Reading the contacts between a small helical binder and NusB

What would you place against a tyrosine that stands in the middle of a binding site, with a phenylalanine close by? That is the puzzle posed by the transcription antitermination protein NusB from Gammaproteobacteria, a factor that helps RNA polymerase read through termination signals. The binder is a minibinder of 64 residues. Nothing described here has been made or tested in a laboratory: the structures and the binding effects alike are predictions.

Target sequence: MIDIPGVSGSLPDQAEPVEQSDQAARNARTKKLSERQKARRMLLQALYQWHIARSPVNEIMAEFLVYYQGKIDREFFKEVFPEVIKHVQELDELMEPLIDRKLEALDPVEISLLRLGLFELAHRIDVPYKVVINEAVELAKVFGATDGHKYINGVLDKASKQLRALERGGTDGI
Starting binder sequence: MEELRRQIRGYHAEIDARRKKIASMTDGEDRAEAERETQVFVKEAARKLFELHTELKRLEREAA

Predicted complex (target, then binder):
């Protein structure tokens, strides 16, 4: 019969090689970033829906969570969507001195992107300001007018000088 | 692109007309019913408008 030696000190960790551990960490981070990018696309559509329809926030949110399939950062969507709307007057007041026309003259895609971007700049300091701006610009390239992404970039860059001054290092932005 | 622009204007005009009608109504069952019917219409209209707007902008970028 097999004898079990009394040498059962700590079992060596069967940890993956360092290279595999690093790759798994990079893959998890890339998947999380992709899921958040999808959540921002969903946020754009939901904010557009809200802007046009003026339906109750919870109704829109519930419908979008049922409709969208696949791997999406649902917690980011659920947290951000009602918060953008809760702060919408503050966000519009931040926007007005930064835009070159009346808020009512912006198309609904532009208004919705600017509201989302300004919310993230003001209230999501855990997201780097360059990420906020780049994500909004990419959505504007897909859903906005020709050169609309340049307009979105300009407005959000101006806003970031005020809202993210410490992150920008306090250097002058002309 | 003219057909897309016509459809977009049509949705906005209908939304606006329904809202103006409700704003002129006194509280009551008739207003509540109009509000519920308008909510159904504008939810679908908003989804259609996003699709139409996106397609129009795509065509405008290609024509530029």
């Amino acid at each position: 019969m097999i004898d079990i030696p009394g040498v059962s000190g700590s079992l060596p960790d069967q940890a993956e090689p360092v290279e595999q551990s690093d790759q798994a960490a990079r893959n998890a981070r890339t998947k999380k970033l992709s899921e958040r990018q999808k959540a921002r696309r969903m946020l754009l559509q939901a904010l557009y829906q809200w802007h046009i329809a003026r339906s109750p926030v919870n109704e829109i949110m519930a419908e979008f969570l049922v409709y969208y399939q696949g791997k999406i950062d649902r917690e980011f969507f659920k947290e951000v969507f009602p918060e953008v709307i809760k702060h919408v007057q503050e966000l519009d007041e931040l926007m007005e001195p930064l835009i070159d026309r009346k808020l009512e003259a912006l198309d609904p895609v532009e208004i919705s992107l600017l509201r989302l971007g300004l919310f993230e700049l003001a209230h999501r300091i855990d997201v780097p300001y360059k990420v906020v701006i780049n994500e909004a610009v990419e959505l504007a390239k897909v859903f906005g007018a020709t050169d609309g992404h340049k307009y979105i970039n300009g407005v959000l860059d101006k806003a970031s000088k005020q809202l993210r001054a410490l992150e920008r290092g306090g250097t002058d932005g002309i | 692109m003219e057909e897309l622009r016509r459809q977009i204007r049509g949705y906005h005009a209908e939304i606006d007309a329904r809202r103006k009608k409700i704003a002129s109504m006194t509280d009551g069952e008739d207003r509540a019913e109009a509000e519920r019917e308008t909510q159904v219409f504008v939810k679908e209209a908003a989804r259609k408008l996003f699709e139409l707007h996106t397609e129009l902008k795509r065509l405008e970028r290609e024509a530029a």

The tyrosine is the target's Y48, and the phenylalanine is F143. Around them lie three other kinds of surface: an acidic patch with E59 and E63, a stretch at I52, A53 and R54, and a loop through G144, A145 and T146, with D107 nearby. In the starting model, helix 2 of the binder does most of the work. Its F50 sits against Q45, Y48 and F143, its L49 against Y48, its K43 and R47 pair with the acids, and its R61 hydrogen-bonds to backbone in the loop region. From helix 1, R19 hydrogen-bonds to the backbone of I52 and A53. Each trial below changes the current lead, which at first is this starting design.

Trial 1. When we compare it with the current lead, does the T38N version, changed on helix 2, improve binding to the target?
Result: No, predicted binding is on a par. Neither T38 nor N38 makes a steady contact with the target. One small polar residue replaces another away from the interface, which probably explains why so little changes. The lead stands.

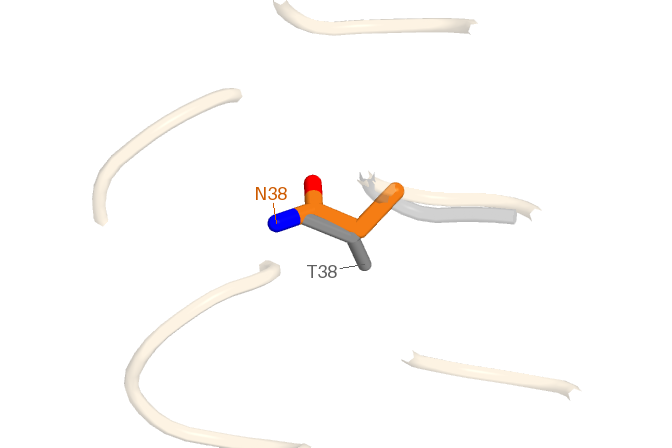
T38→N on the binder, with the old side chain gray and the new one orange; no target residue, which would be blue, is close enough to be drawn. Throughout, dashed lines are the polar contacts of just the one model drawn; the description keeps to bonds found in a majority of the models.

Trial 2. How would you summarise the binding consequence of R61S, near the end of helix 2?
Result: Reduced binding, by prediction. R61 hydrogen-bonds through its side chain to the backbone of the target's V142 and G144, and S61 reaches nothing steadily. The binder's K57 gains a hydrogen bond to the backbone of A145, but this does not make up the difference. Serine is probably too short to replace arginine here. The lead stays as it was.

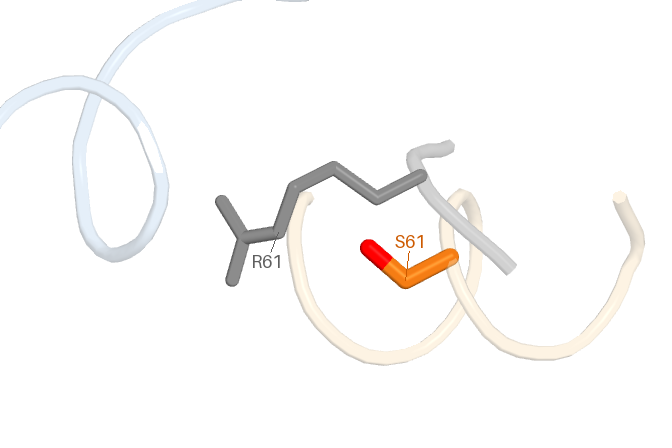
R61→S on the binder, with the old binder laid onto the new pose and no target residue close enough to be drawn.

Trial 3. Suppose we introduce H12I on helix 1 and T54L on helix 2 together. What happens to binding?
Result: Predicted binding decreases, by a large margin. H12 only grazes I52 of the target, and I12 has no steady contact. Position 54 rests on F143 before and after. The binder's H53 even gains a hydrogen bond and packing with Y48. The contacts do not explain so large a loss, and the pair cannot be separated. The mutations are dropped.

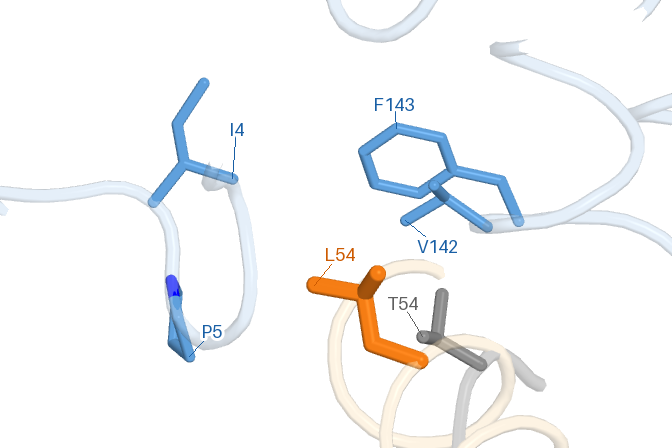
T54→L, one of the pair of mutations, near target residues I4, P5, V142 and F143.

Trial 4. Compared with the current lead, does the R47D version bind the target better?
Result: No, predicted binding declines, and heavily. R47 forms a salt bridge with the target's E63. The model places D47 too uncertainly for its contacts to be read. The likely reason is charge: aspartate brings a negative group to an acidic patch. The lead is unchanged.

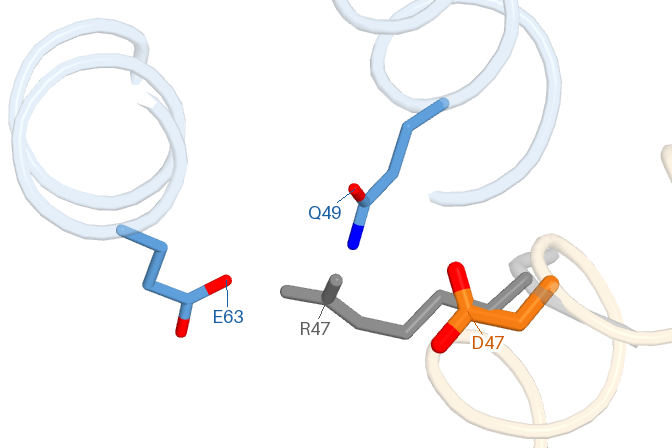
R47→D on the binder, near target residues Q49 and E63.

Trial 5. What is the binding consequence of changing two neighbours on helix 2, L49Y and F50L?
Result: Strongly reduced binding, as modelled. In the lead, L49 lies against Y48, while F50 touches Q45, Y48 and F143. No reliable placement emerges for the new pair, so their contacts stay unknown. Losing the aromatic ring at 50 may matter, but this trial cannot say which mutation does the harm. The lead remains.

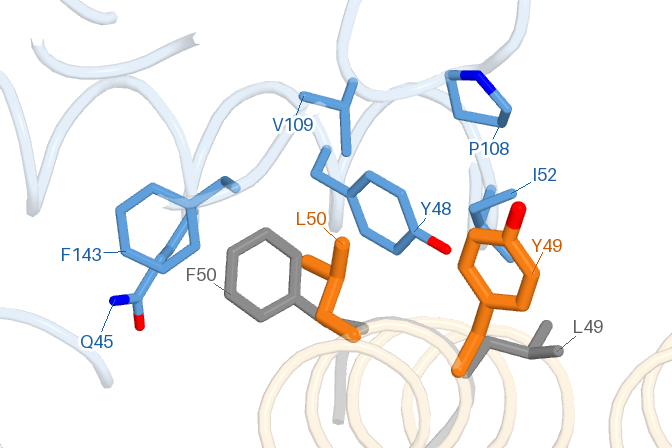
L49→Y and F50→L, laid onto the earlier design's pose, near target residues Q45, Y48, I52, P108, V109 and F143.

Trial 6. Now V42L and F50S go in together, both on helix 2. What happens to binding?
Result: Binding is predicted to fall far below the lead's. V42 packs against the target's A53, and F50 against Q45, Y48 and F143. Again the model gives no trustworthy position for the replacements. Serine is small and polar where phenylalanine filled a greasy, aromatic spot, a plausible cause, though V42L may contribute. Neither mutation is kept.

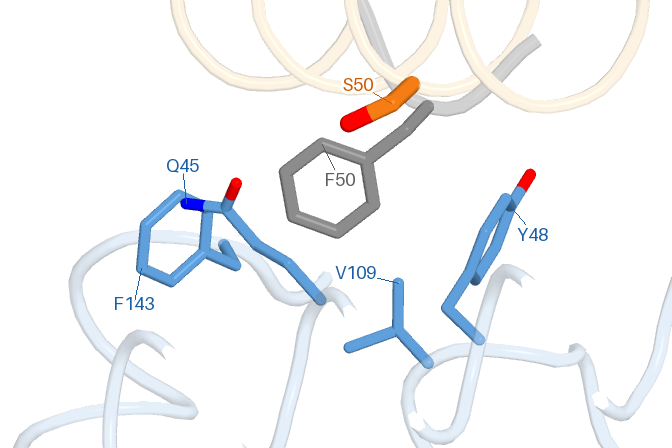
F50→S, one of the pair of mutations, laid onto the earlier design's pose near target residues Q45, Y48, V109 and F143.

Trial 7. Does a version with V40P and K57R, both on helix 2, improve on the current lead?
Result: Yes, predicted binding improves. Position 40 has no steady target contact with either residue. At 57, arginine rests on G144 and A145 of the target just as lysine did, and both side chains are positive. The listed contacts therefore do not account for the gain, and neither mutation can claim it alone. Both are carried forward, so the current lead now has P40 and R57.

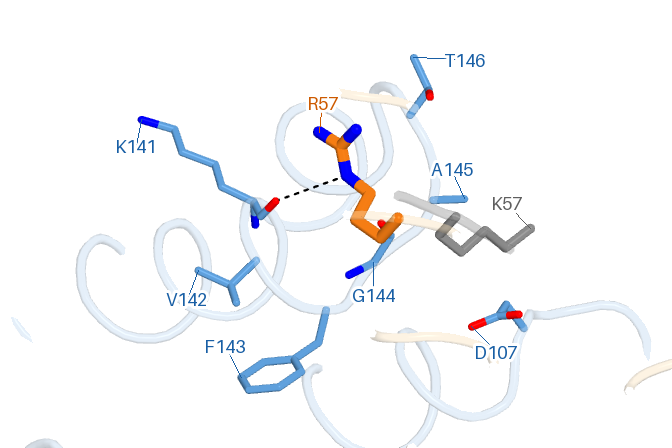
K57→R, one of the pair of mutations, near target residues D107, K141, V142, F143, G144, A145 and T146.

Trial 8. What does R31K, at the start of helix 2, do for binding?
Result: Unaltered binding, according to the prediction. Neither R31 nor K31 has a steady contact with the target. The charge is also the same, so an even result is unsurprising. The lead keeps R31.

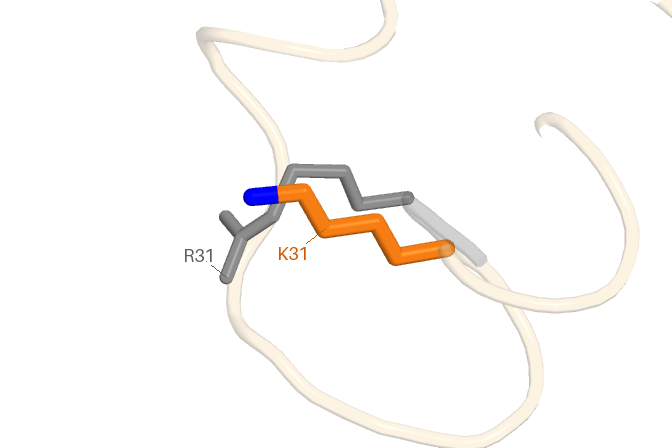
R31→K on the binder, with no target residue close enough to be drawn.

Trial 9. We plan to introduce H53S, one helix 2 residue before T54. What happens to binding?
Result: Binding is predicted to increase. H53 lightly touches the target's Y48 and D107, and S53 lightly touches Y48 alone. The contacts say little about why this helps; perhaps a smaller side chain simply suits a place where the larger one found no firm partner. S53 joins the current lead.

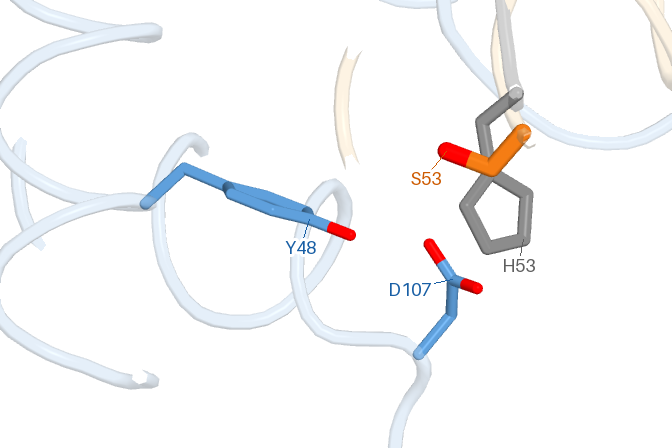
H53→S on the binder, near target residues Y48 and D107.

Trial 10. Compared with this new lead, does H12D on helix 1 with R57P on helix 2 bind better?
Result: No, predicted binding declines sharply. D12 gains a hydrogen bond to the target's Y48 and packs on Y48 and P108. R57, however, had a salt bridge with D107 and packing on G144 and A145, and P57 keeps none of it. The whole pose also shifts. Proline's lack of a charged, reaching side chain may be part of the cause, but the two mutations are not separated. The lead stands.

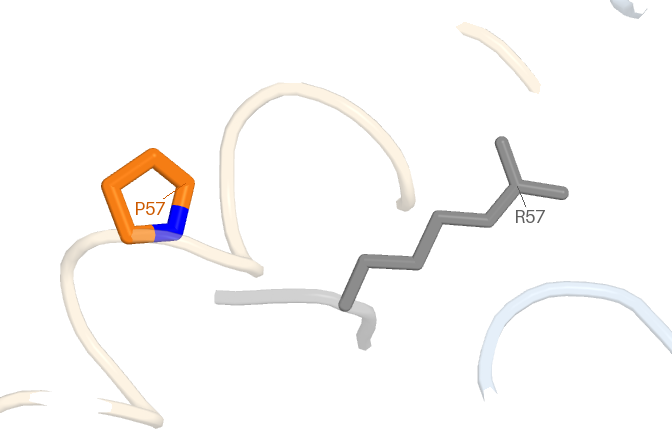
R57→P, one of the pair of mutations, with the old binder laid onto the new pose and no target residue close enough to be drawn.

Trial 11. Position 47 again, now with R47L. How does binding respond?
Result: Unaltered binding, as computed. In the current lead, R47 makes only light contact with the target's Q49, E63 and Y67. L47 packs on Q49, and its backbone hydrogen-bonds there. Leucine has no charge to clash with the acids, which may be why it is tolerated where aspartate was not. The lead keeps R47.

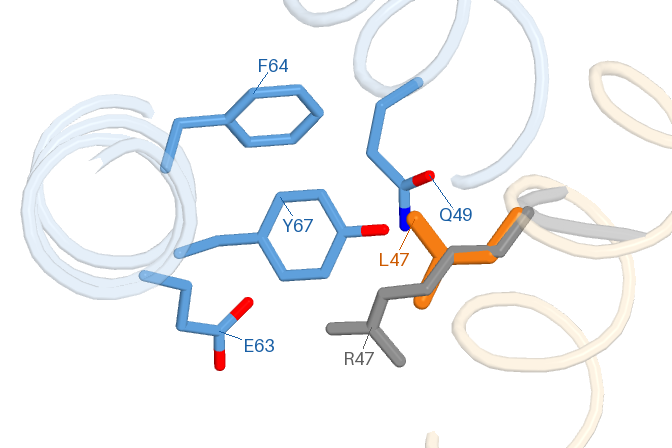
R47→L on the binder, near target residues Q49, E63, F64 and Y67.

Trial 12. What if I15G on helix 1 and A46S on helix 2 are introduced together?
Result: Predicted binding decreases greatly. I15 brushes the target's I52, while A46 packs on Q49 and I52. The new residues cannot be placed with confidence. Both mutations make the binder less greasy near I52, a possible reason, but the trial does not divide the blame. Neither is adopted.

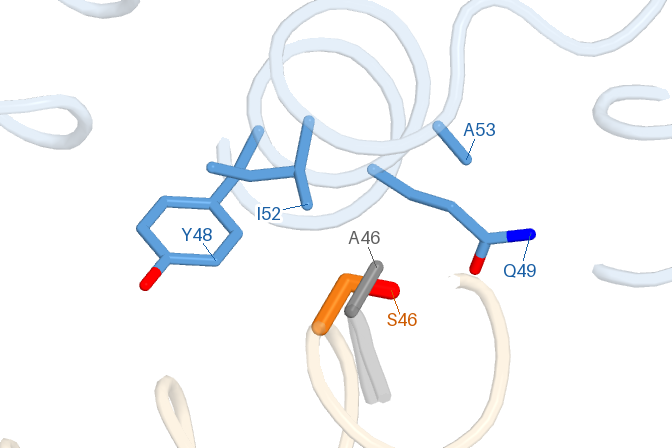
A46→S, one of the pair of mutations, near target residues Y48, Q49, I52 and A53.

Trial 13. Would R47F together with T54V, both on helix 2, surpass the current lead?
Result: No, predicted binding is about level. F47 packs on the target's Q49, F64 and Y67, and its backbone hydrogen-bonds to Q49. V54 rests on F143, as T54 did. The extra packing at 47 brings no visible advantage, perhaps because it replaces a charge that suited the acids. The lead is unchanged.

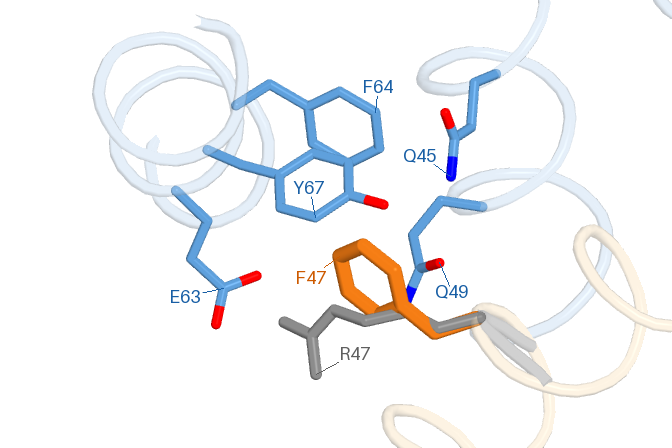
R47→F, one of the pair of mutations, near target residues Q45, Q49, E63, F64 and Y67.

Trial 14. And R47H: what is its consequence for binding?
Result: Binding stays about the same in the prediction. H47 hydrogen-bonds to the target's Q49 and E63 and packs on Q49 and F64. Meanwhile the binder's K43 loses its salt bridge with E63. A gain and a loss at the same acidic patch may roughly cancel. R47 stays in the lead.

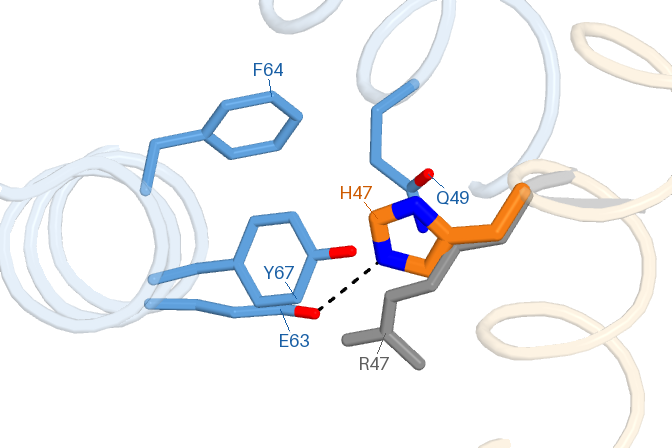
R47→H on the binder, near target residues Q49, E63, F64 and Y67.

Trial 15. Now R19L on helix 1 meets T54L on helix 2. What happens to binding?
Result: It is predicted to drop far below the lead's. R19 hydrogen-bonds to the backbone of the target's I52 and A53; L19 only brushes I52. L54 packs on V142 and F143, and elsewhere I15 and Q39 gain contacts, but R61 loses its hydrogen bond to the backbone of G144. Leucine's inability to hydrogen-bond through its side chain probably hurts at 19, though T54L may share the effect. Both are set aside.

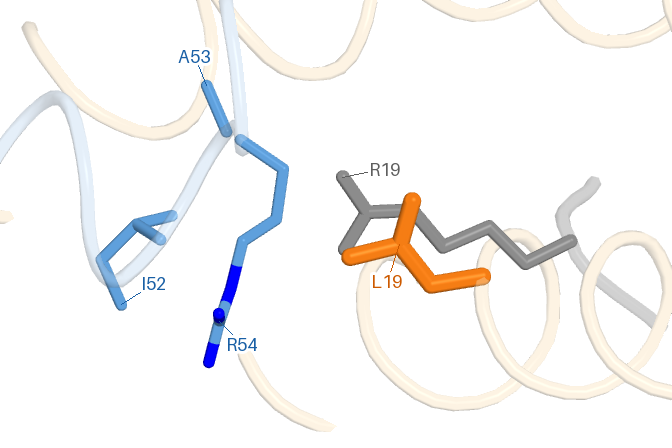
R19→L, one of the pair of mutations, near target residues I52, A53 and R54.

Trial 16. Here F50M stands alone. Does it improve on the current lead?
Result: No, predicted binding declines by a wide margin. M50 touches the same target residues as F50: L44, Q45, Y48 and F143. The contact list alone therefore cannot explain the loss. What is missing is the aromatic ring, which may matter beside a tyrosine and a phenylalanine. F50 stays.

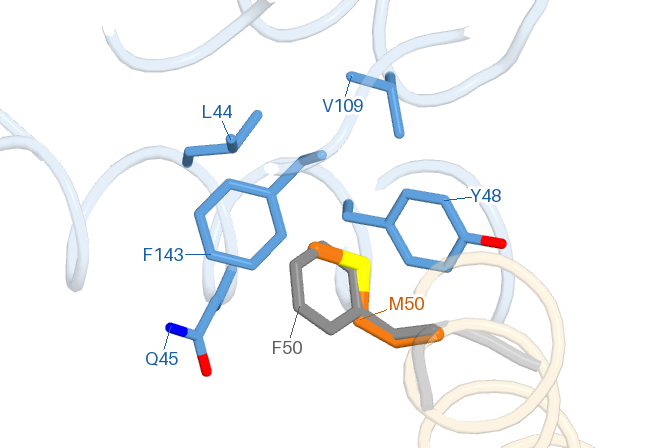
F50→M on the binder, near target residues L44, Q45, Y48, V109 and F143.

Trial 17. What does R57H do for binding?
Result: Enhanced binding, as modelled. H57 exchanges the salt bridge with the target's D107 for a hydrogen bond, and still packs on G144 and A145. Elsewhere, the backbone of L49 gains a hydrogen bond to Y48, and R61 packs on T146. Histidine may suit this spot by staying polar toward D107 with a more compact side chain. H57 enters the current lead.

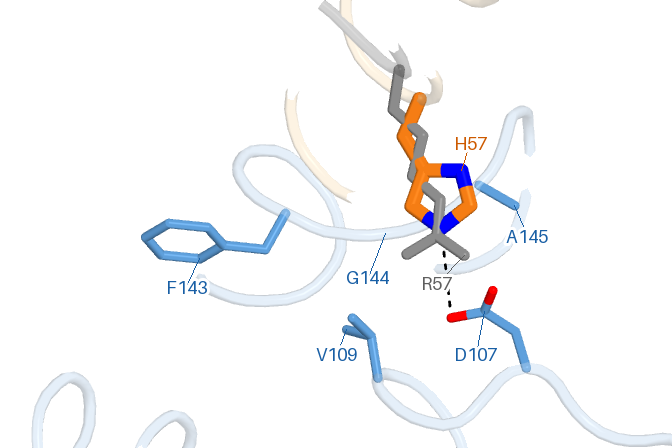
R57→H on the binder, near target residues D107, V109, F143, G144 and A145.

Trial 18. Suppose T54P goes into helix 2. What happens to binding?
Result: Predicted binding decreases severely. P54 still packs on the target's F143, but H57 loses its hydrogen bond to D107, and R61 loses the one to the backbone of V142. Proline tends to disturb a helix, which could upset these neighbours. The lead keeps T54.

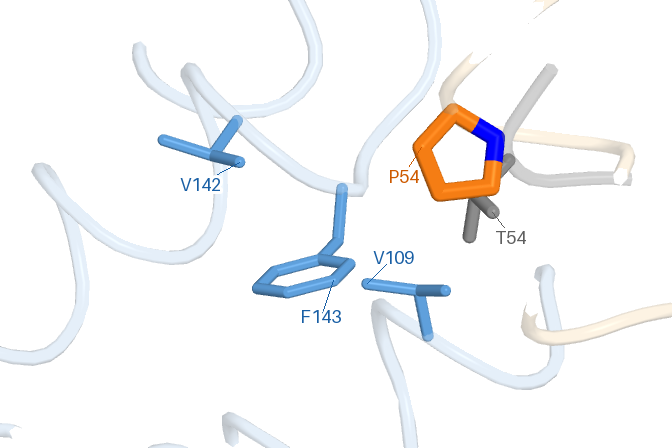
T54→P on the binder, near target residues V109, V142 and F143.

The best design overall is therefore the lead from trial 17, the starting binder with V40P, H53S and K57H. It is predicted to bind far better than the start, and its modelled interface is a confident one.

Final binder sequence: MEELRRQIRGYHAEIDARRKKIASMTDGEDRAEAERETQPFVKEAARKLFELSTELHRLEREAA

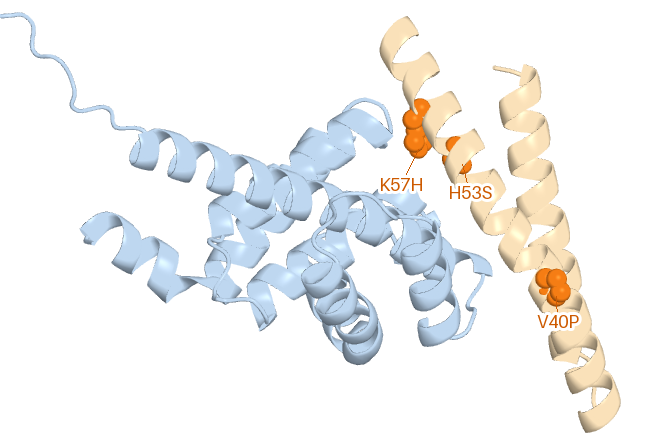
The whole final complex, with the target pale blue, the binder pale orange, and the side chains that differ from the start shown as orange spheres.

So what does this target want from a binder? The predictions favor an aromatic residue at binder position 50, facing the target's Y48 and F143: leucine, serine and methionine all accompany large losses, and methionine does so alone. Beside it, L49 and the small V42 and A46 supply greasy contacts, although they were changed only in pairs. Position 54 accepts threonine, and apparently valine, against F143. Proline there is costly, and leucine appears only in two losing pairs.

At the ends of the interface, the need is for side chains that hydrogen-bond to backbone. R61 does this near V142 and G144, and serine is a poor substitute. R19 does it at I52 and A53, where leucine came with a heavy loss, though not by itself. Position 57 favors a polar side chain that can meet D107 while resting on G144 and A145; histidine is the best tried.

Facing E59 and E63, K43 offers a fitting positive charge. Position 47 is forgiving, since arginine, leucine, histidine and, in a pair, phenylalanine come out level, but a negative charge is best avoided. Serine is favored over histidine at 53. Positions 31 and 38, away from the target, hardly respond to the mild changes tried. P40 remains an open question: it arrived with K57R, touches nothing steadily, and was never tested alone.